Engineer: The target is pseudoazurin from Pseudomonadota: MLKPLLTVLGTSLIANTLYAAHYEVQMVNRNKLGAMSYEPSYLNIQPGDTVKFLRTAPGHNAATISSMWPEAAQTFRGNINEEIVMSFDKEGIYGVECTPHMAMGMVMVIQVGDKDLNAISAPQSLPQRAQKRIADIKQFYAQ

The starting design is an 89-residue minibinder: QDILARIGREFLREVARLEGAGASEEEKARVAKRTLRRLLEHSKDESVRAEIIDMLENDWPLDDIVAFGKVLSKHEIKMGAERARAAQQ

Predicted structure:
Amino acid sequence: MLKPLLTVLGTSLIANTLYAAHYEVQMVNRNKLGAMSYEPSYLNIQPGDTVKFLRTAPGHNAATISSMWPEAAQTFRGNINEEIVMSFDKEGIYGVECTPHMAMGMVMVIQVGDKDLNAISAPQSLPQRAQKRIADIKQFYAQ
Amino acid sequence: QDILARIGREFLREVARLEGAGASEEEKARVAKRTLRRLLEHSKDESVRAEIIDMLENDWPLDDIVAFGKVLSKHEIKMGAERARAAQQ
């Protein structure tokens, strides 16, 4: 069962680069989880996948939640109304906020690697509406 | 002196007063809608205007309008920091 090892070696390298996935997240004024939302509000992706944040409704951005971010992972802070595309190379749990609307609950969770909603924990330093949104995200996406 | 932040603070005080007086949800909602119209009259930022219009057209619940008022009452500090960063360029 030792097939042409040269083919496996070469195709494995190229195949890995060809399978990066590209996700889109809408920045909206309301979804099923409440006012001021990312849609979807949770993504489980793999290292190297990308996420584009769409200006579906005006007045939003996408920015790192510093207290909910893998150590040493690249951070970002888009301008209001800016559609940014970010690559997520490090496994872990990434909290993303809309800067003006975080206190209204506008946050989402990106989990890179194996899906494990139990690993998601809202920092207690976050506004109450953001903490509740993260809890609601965990419950909604556990189904 | 941000006029939107002042209107936001006045709104939050009025809602708190009405709650302490046992006012109905309808009376608090009327204050919220009146506040949104007043905010719209003074808003120049097109994104903020679009948000206020959405709140009025879609009859947002009181709790969400209160949360918006809280954001506005703190907005002046954020805009000052953003202007300071822009001035360094």

Where do they meet?

Analyst: Mostly on the target's loops. From binder helix 3, Ser47 meets target Pro58 and Asn81, Glu51 meets target Met36 and His101, and Asp54 hydrogen-bonds to target Asn29. The binder's loop residue Trp60 covers target Asn29, Ala35 and Met36. In binder helix 4, Asp63 and Asp64 engage target Arg129, with Asp64 also reaching target Arg30, while Ala67, Phe68 and Val71 gather around target Met104. All structures and outcomes here are predictions, with no binder made or tested.

Engineer: Each round mutates the best binder so far, the parent. What comes of Glu51 to Thr with Phe68 to Tyr?

Analyst: The pair ranks better and is carried forward. The shorter, uncharged Thr51 still lies against target Met36 and hydrogen-bonds to His101. Tyr68 keeps target Met104 and adds His101. Nearby, binder Ser47 moves to target Gly59 and Ile80, and binder Glu46 takes over its hydrogen bond to target Asn81. Removing a charge beside methionine may help, but neither mutation can be credited alone.

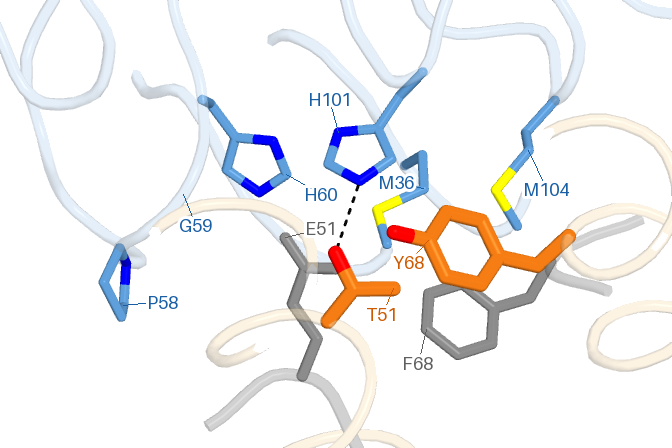
Glu51 to Thr and Phe68 to Tyr near target Met36, His101 and Met104, with old side chains gray, new ones orange and target residues blue. Only one of the repeated predictions is pictured each time, with dashes for its possible hydrogen bonds; the text follows the consensus of the predictions, so the two can differ.

Engineer: What about Glu46 to Arg with Asp63 to Asn?

Analyst: Predicted binding is greatly reduced. In the parent, Glu46 hydrogen-bonds to target Asn81, and the backbone of Asp63 to target Arg129. The variant has no reliable placement to compare. A more positive binder may suit this arginine-bearing site poorly.

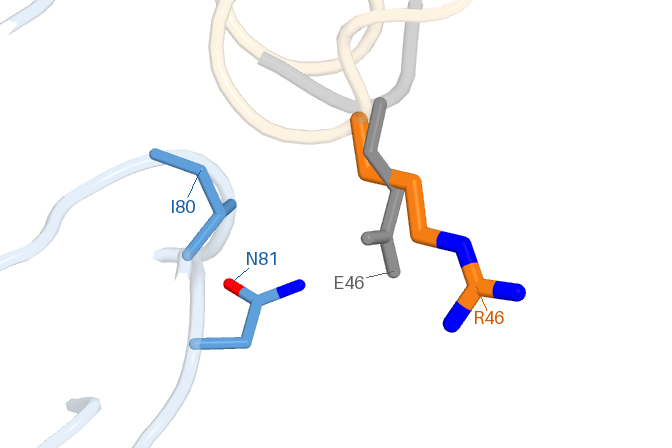
Glu46 to Arg beside target Ile80 and Asn81.

Engineer: And Glu46 to Tyr with Ala67 to Ile?

Analyst: That ranks worse. Tyr46 trades the hydrogen bond for packing against target Pro58, Gly59 and Asn81, while Ile67 touches target Arg129 as alanine does. However, binder Thr51 loses target Met36, and binder Asp64 loses its salt bridge to target Arg30. Either larger side chain could be unsettling the fit.

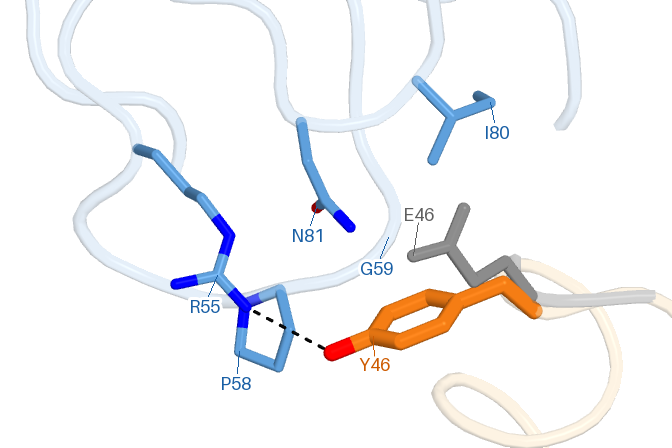
Glu46 to Tyr near target Pro58, Gly59 and Asn81.

Engineer: How does Glu46 to Phe do alone?

Analyst: Predicted affinity increases, and this becomes the parent. Phe46, in helix 3, rests against target Pro58, Gly59 and Asn81. An aromatic face against proline and glycine plausibly offers more than glutamate's hydrogen bond, for which water competes. Elsewhere, binder Trp60 gains target Asn29, and binder Ala67 shifts from target Arg129 to Met104.

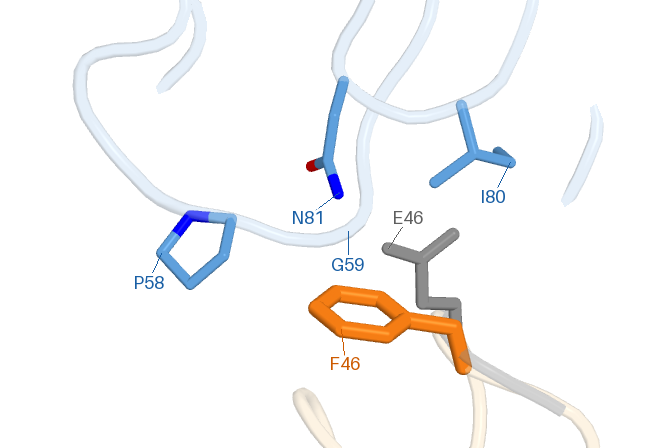
Glu46 to Phe with target Pro58, Gly59, Ile80 and Asn81.

Engineer: What does Asp59 to Ala do?

Analyst: Predicted binding is essentially unchanged, so the parent stays. This loop aspartate only grazes target Arg30, and alanine makes no lasting contact. The acid seems to contribute little, despite the nearby positive charge.

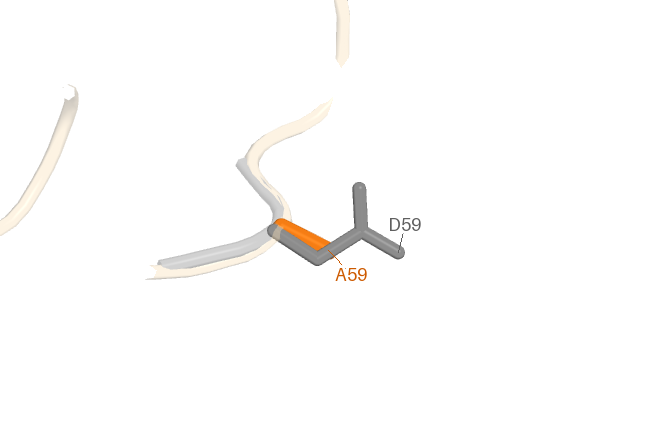
Asp59 to Ala, with no target residue close enough to draw.

Engineer: And Asp63 to Pro?

Analyst: By the model, it is far less likely to bind. The parent's Asp63 forms a salt bridge with target Arg129, and the variant finds no dependable binding position. Proline removes the charge and constrains the backbone of helix 4, and either could matter.

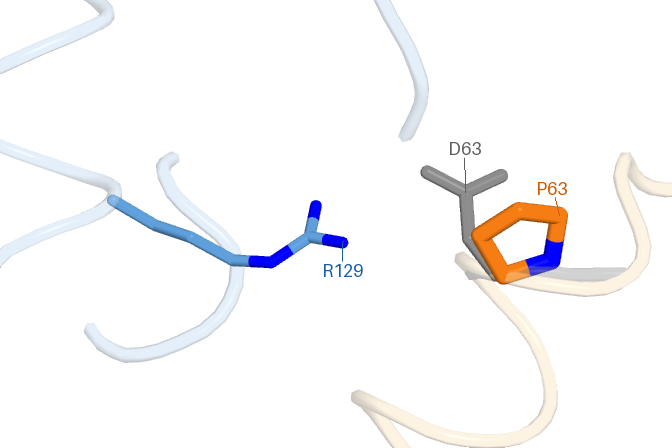
Asp63 to Pro beside target Arg129.

Engineer: What happens with Phe46 to Trp?

Analyst: It ranks far worse. Trp46 still lies on target Pro58 and Gly59 but loses Asn81. The larger double ring may fit this patch less well, though so small a change in contacts hardly explains the size of the drop.

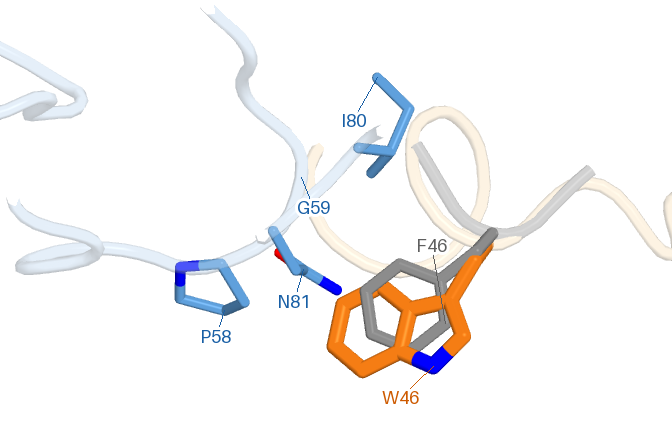
Phe46 to Trp near target Pro58, Gly59, Ile80 and Asn81.

Engineer: How about Pro61 to Asp?

Analyst: It ranks about the same and is not kept. The loop proline leans on target Arg30, whereas aspartate finds no stable partner, so an acid near an arginine need not form a salt bridge. Other contacts reshuffle, perhaps cancelling out: binder Ala67, for example, exchanges target Met104 for Arg129.

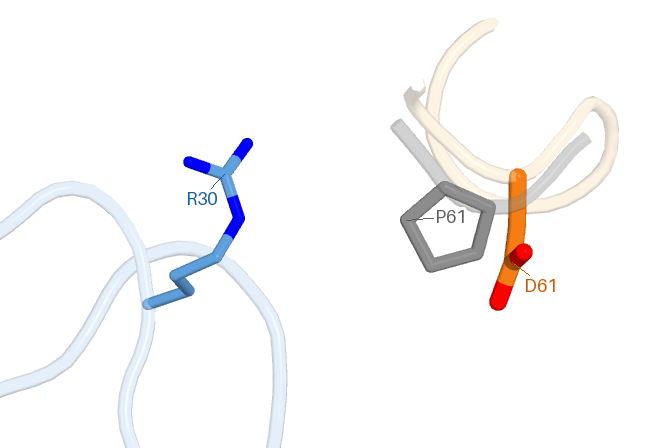
Pro61 to Asp beside target Arg30.

Engineer: What follows from Asp54 to Pro?

Analyst: Predicted affinity decreases sharply. Asp54 hydrogen-bonds to target Asn29 in the parent, and the variant cannot be placed with confidence. Proline lacks the backbone NH that a helix relies on, so distortion of helix 3 may matter as much as the missing side chain.

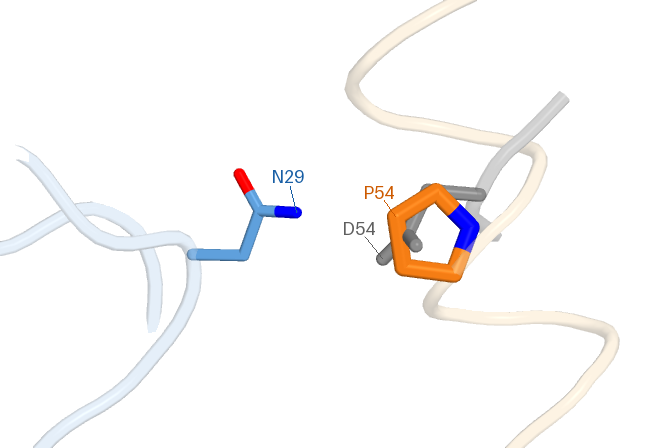
Asp54 to Pro beside target Asn29.

Engineer: And Tyr68 to Glu?

Analyst: This ranks far below the parent. Tyr68 packs against target Met104, and with glutamate no convincing complex emerges. Methionine's nonpolar, sulfur-bearing side chain generally pairs well with an aromatic ring, and probably offers a carboxylate little in return for shedding its water.

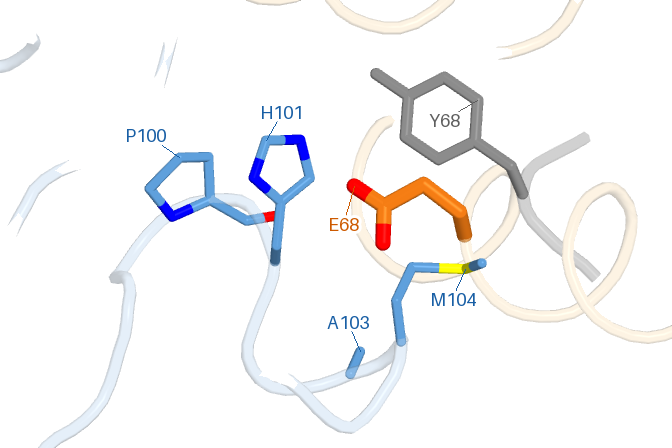
Tyr68 to Glu near target Pro100, His101, Ala103 and Met104.

Engineer: What of Val71 to Trp?

Analyst: Predicted binding is much reduced. Val71 sits against the target's helical Ala103 and Met104. The variant's position is uncertain, but a reasonable inference is that tryptophan is too bulky for the space between these helices.

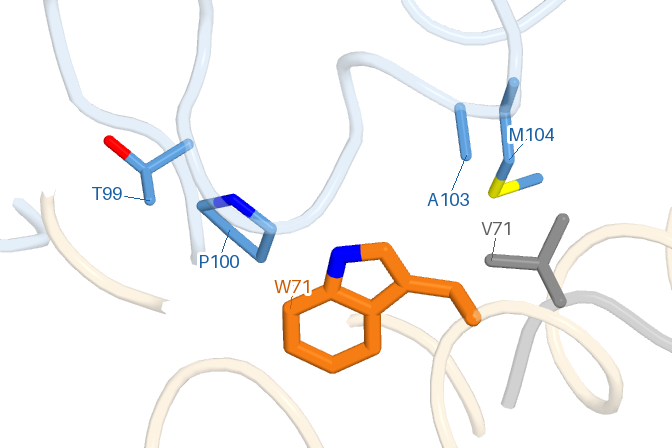
Val71 to Trp near target Thr99, Pro100, Ala103 and Met104.

Engineer: Suppose a round combines Ser47 to Glu with Asp59 to Pro?

Analyst: The model makes that design much less likely to bind. Ser47 nestles against target Gly59, Ile80 and Pro100, hydrogen-bonding to the glycine's backbone. The variant has no trustworthy arrangement on the target. Glutamate may overfill serine's niche, or proline may bend the binder loop in a way alanine does not.

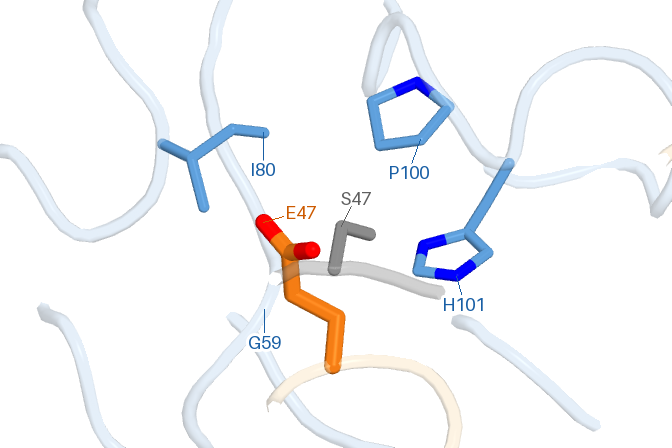
Ser47 to Glu among target Gly59, Ile80, Pro100 and His101.

Engineer: How do Ala50 to Val and Asp63 to Leu fare together?

Analyst: They rank far worse. Val50 presses on target Pro58, which alanine only brushes, but Leu63 reduces the salt bridge with target Arg129 to a glancing contact. Binder Asp64 and Ala67 also lose target Ala35 and Met104, respectively. Every replacement of Asp63 so far accompanies a large drop, which suggests its charge matters, although valine may share the blame.

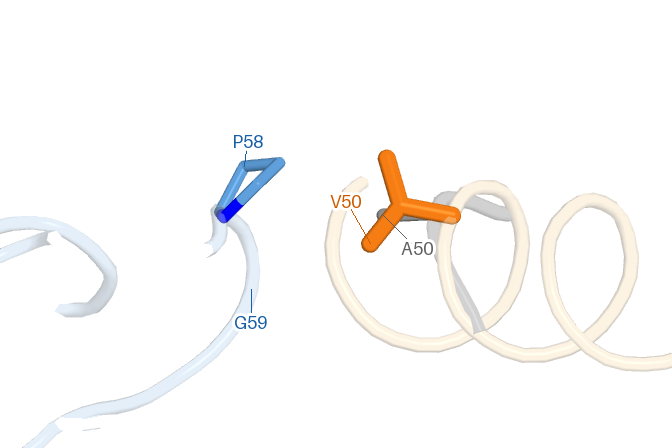
Ala50 to Val beside target Pro58 and Gly59.

Engineer: And Ala67 to Glu with Tyr68 to Glu?

Analyst: There is a large decrease in predicted affinity. Both parent residues touch target Met104, and the variant settles into no clear pose. Two carboxylates probably suit that nonpolar patch badly. Since Tyr68 to Glu is already very costly alone, this says little about position 67.

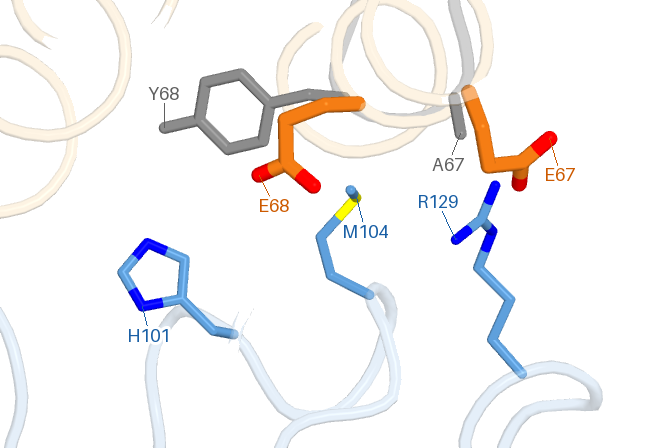
Ala67 to Glu and Tyr68 to Glu near target His101, Met104 and Arg129.

Engineer: What about Trp60 to Thr?

Analyst: Predicted binding falls steeply. Tryptophan spans target Asn29, Ala35 and Met36, while threonine only skims target Arg30. The binder shifts, its Thr51 leaving target Met36 and its Ala67 leaving target Met104. The broad ring appears to be an anchor that positions both neighbouring helices.

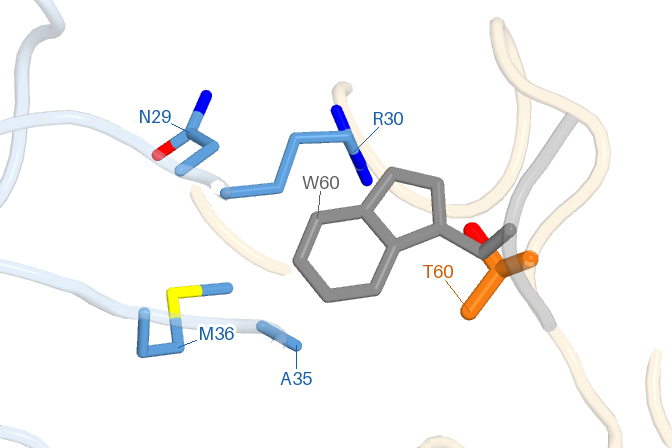
Trp60 to Thr with target Asn29, Arg30, Ala35 and Met36.

Engineer: What comes of Ser47 to Asp with Thr51 to Gln?

Analyst: The combination ranks much worse. Asp47 hydrogen-bonds to target Asn81 instead of the Gly59 backbone, and gives up Ile80 and Pro100. Gln51 keeps the bond to target His101 and adds one to the Pro58 backbone, but loses Met36. Binder Phe46 also comes off target Pro58 and Gly59. The new hydrogen bonds seem not to repay the lost packing.

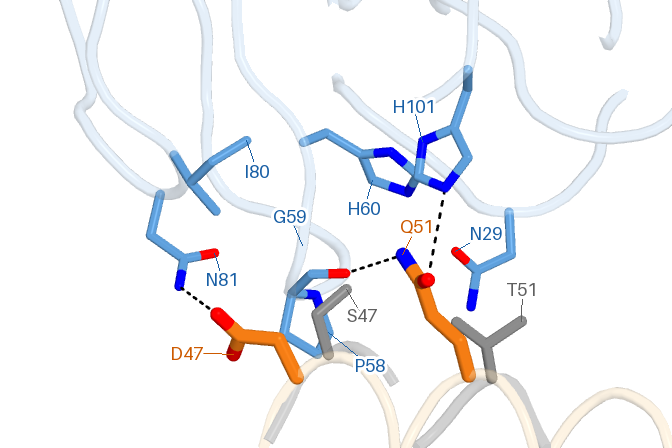
Ser47 to Asp and Thr51 to Gln near target Pro58, Gly59, Asn81 and His101.

Engineer: And Thr51 to Gln with Trp60 to Tyr?

Analyst: Binding is far less likely, by the model. Gln51 again leaves target Met36, bonding to His101 and the backbones of Pro58 and Gly59. Tyr60 touches target Arg30 and Ala35 but misses Asn29 and Met36. Both positions thus let go of the same methionine, a plausible cause, though their effects cannot be separated.

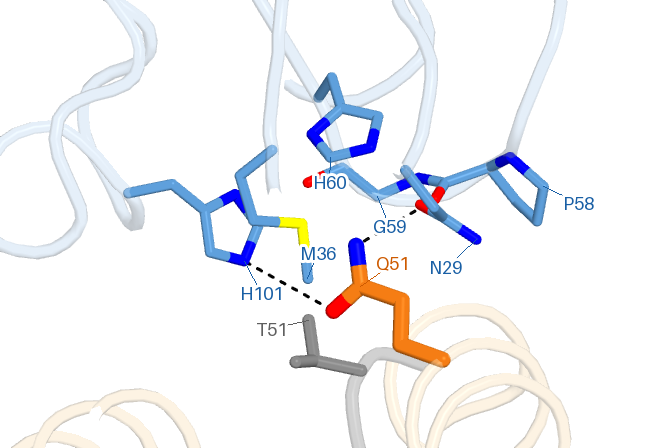
Thr51 to Gln near target Met36, Pro58, Gly59 and His101.

Engineer: What does Asp64 to Gln do?

Analyst: Predicted affinity decreases greatly. Asp64 rests on target Ala35 and forms a salt bridge with Arg129, and the variant yields no reliable complex. Glutamine can still hydrogen-bond but is longer and neutral, suggesting that charge, compactness or both matter here.

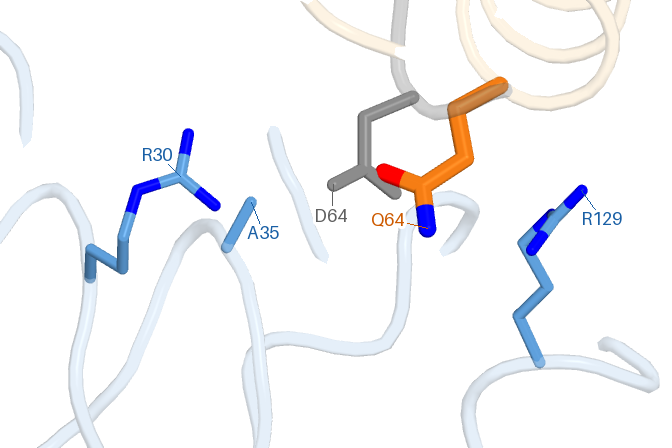
Asp64 to Gln with target Arg30, Ala35 and Arg129.

Engineer: How about Phe46 to Tyr with Tyr68 to Leu?

Analyst: That ranks far worse than the parent. Tyr46 keeps target Pro58 and Gly59 but loses Asn81. Leu68 still touches target Met104, although binder Ala67 no longer does, and binder Asp64 leaves target Ala35. The added hydroxyl at 46 or the missing ring at 68 could be responsible, and the contacts do not say which.

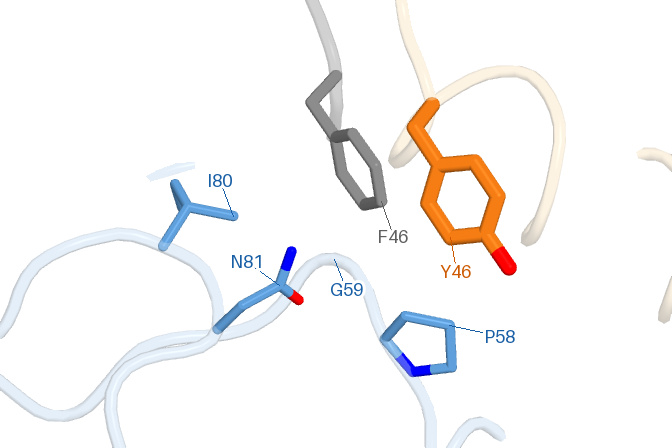
Phe46 to Tyr near target Pro58, Gly59, Ile80 and Asn81.

Engineer: Which design is best overall?

Analyst: The one carrying Glu46 to Phe, Glu51 to Thr and Phe68 to Tyr. It ranks far better than the start, and its interface is predicted with confidence. Its sequence is: QDILARIGREFLREVARLEGAGASEEEKARVAKRTLRRLLEHSKDFSVRATIIDMLENDWPLDDIVAYGKVLSKHEIKMGAERARAAQQ

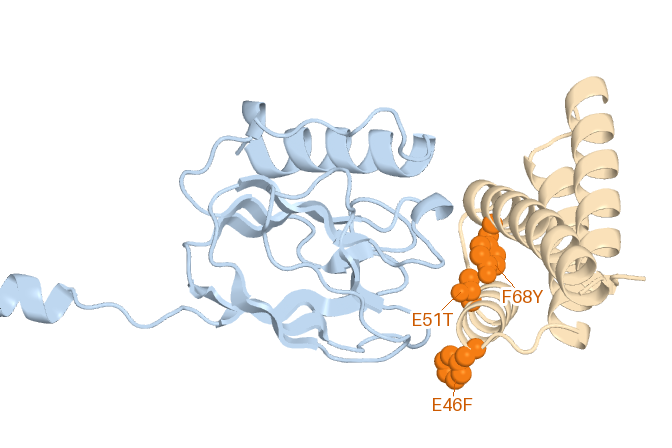
The whole final complex, with the target pale blue, the binder pale orange and side chains that differ from the start as orange spheres.

Engineer: So what does this target want from a binder?

Analyst: The predictions favor aromatic rings matched to their patches: binder Phe46 on target Pro58, Gly59 and Asn81, binder Trp60 across target Asn29, Ala35 and Met36, and binder Tyr68 on target Met104. They also favor acids at binder positions 63 and 64, facing target Arg129, and keeping binder Asp54 beside target Asn29.

Around these, they favor compact side chains: binder Ser47 at the backbone of target Gly59, Thr51 at target Met36 and His101, and Ala67 and Val71 at target Met104. The evidence for positions 47, 51 and 67 comes only from paired mutations. Binder loop positions 59 and 61 look more forgiving, accepting alanine and aspartate, respectively.

By the model, the things to avoid are tryptophan at 46 or 71, a small residue at 60, negative charge against target Met104, loss of the acids facing target Arg129, and proline at the helical positions 54 and 63.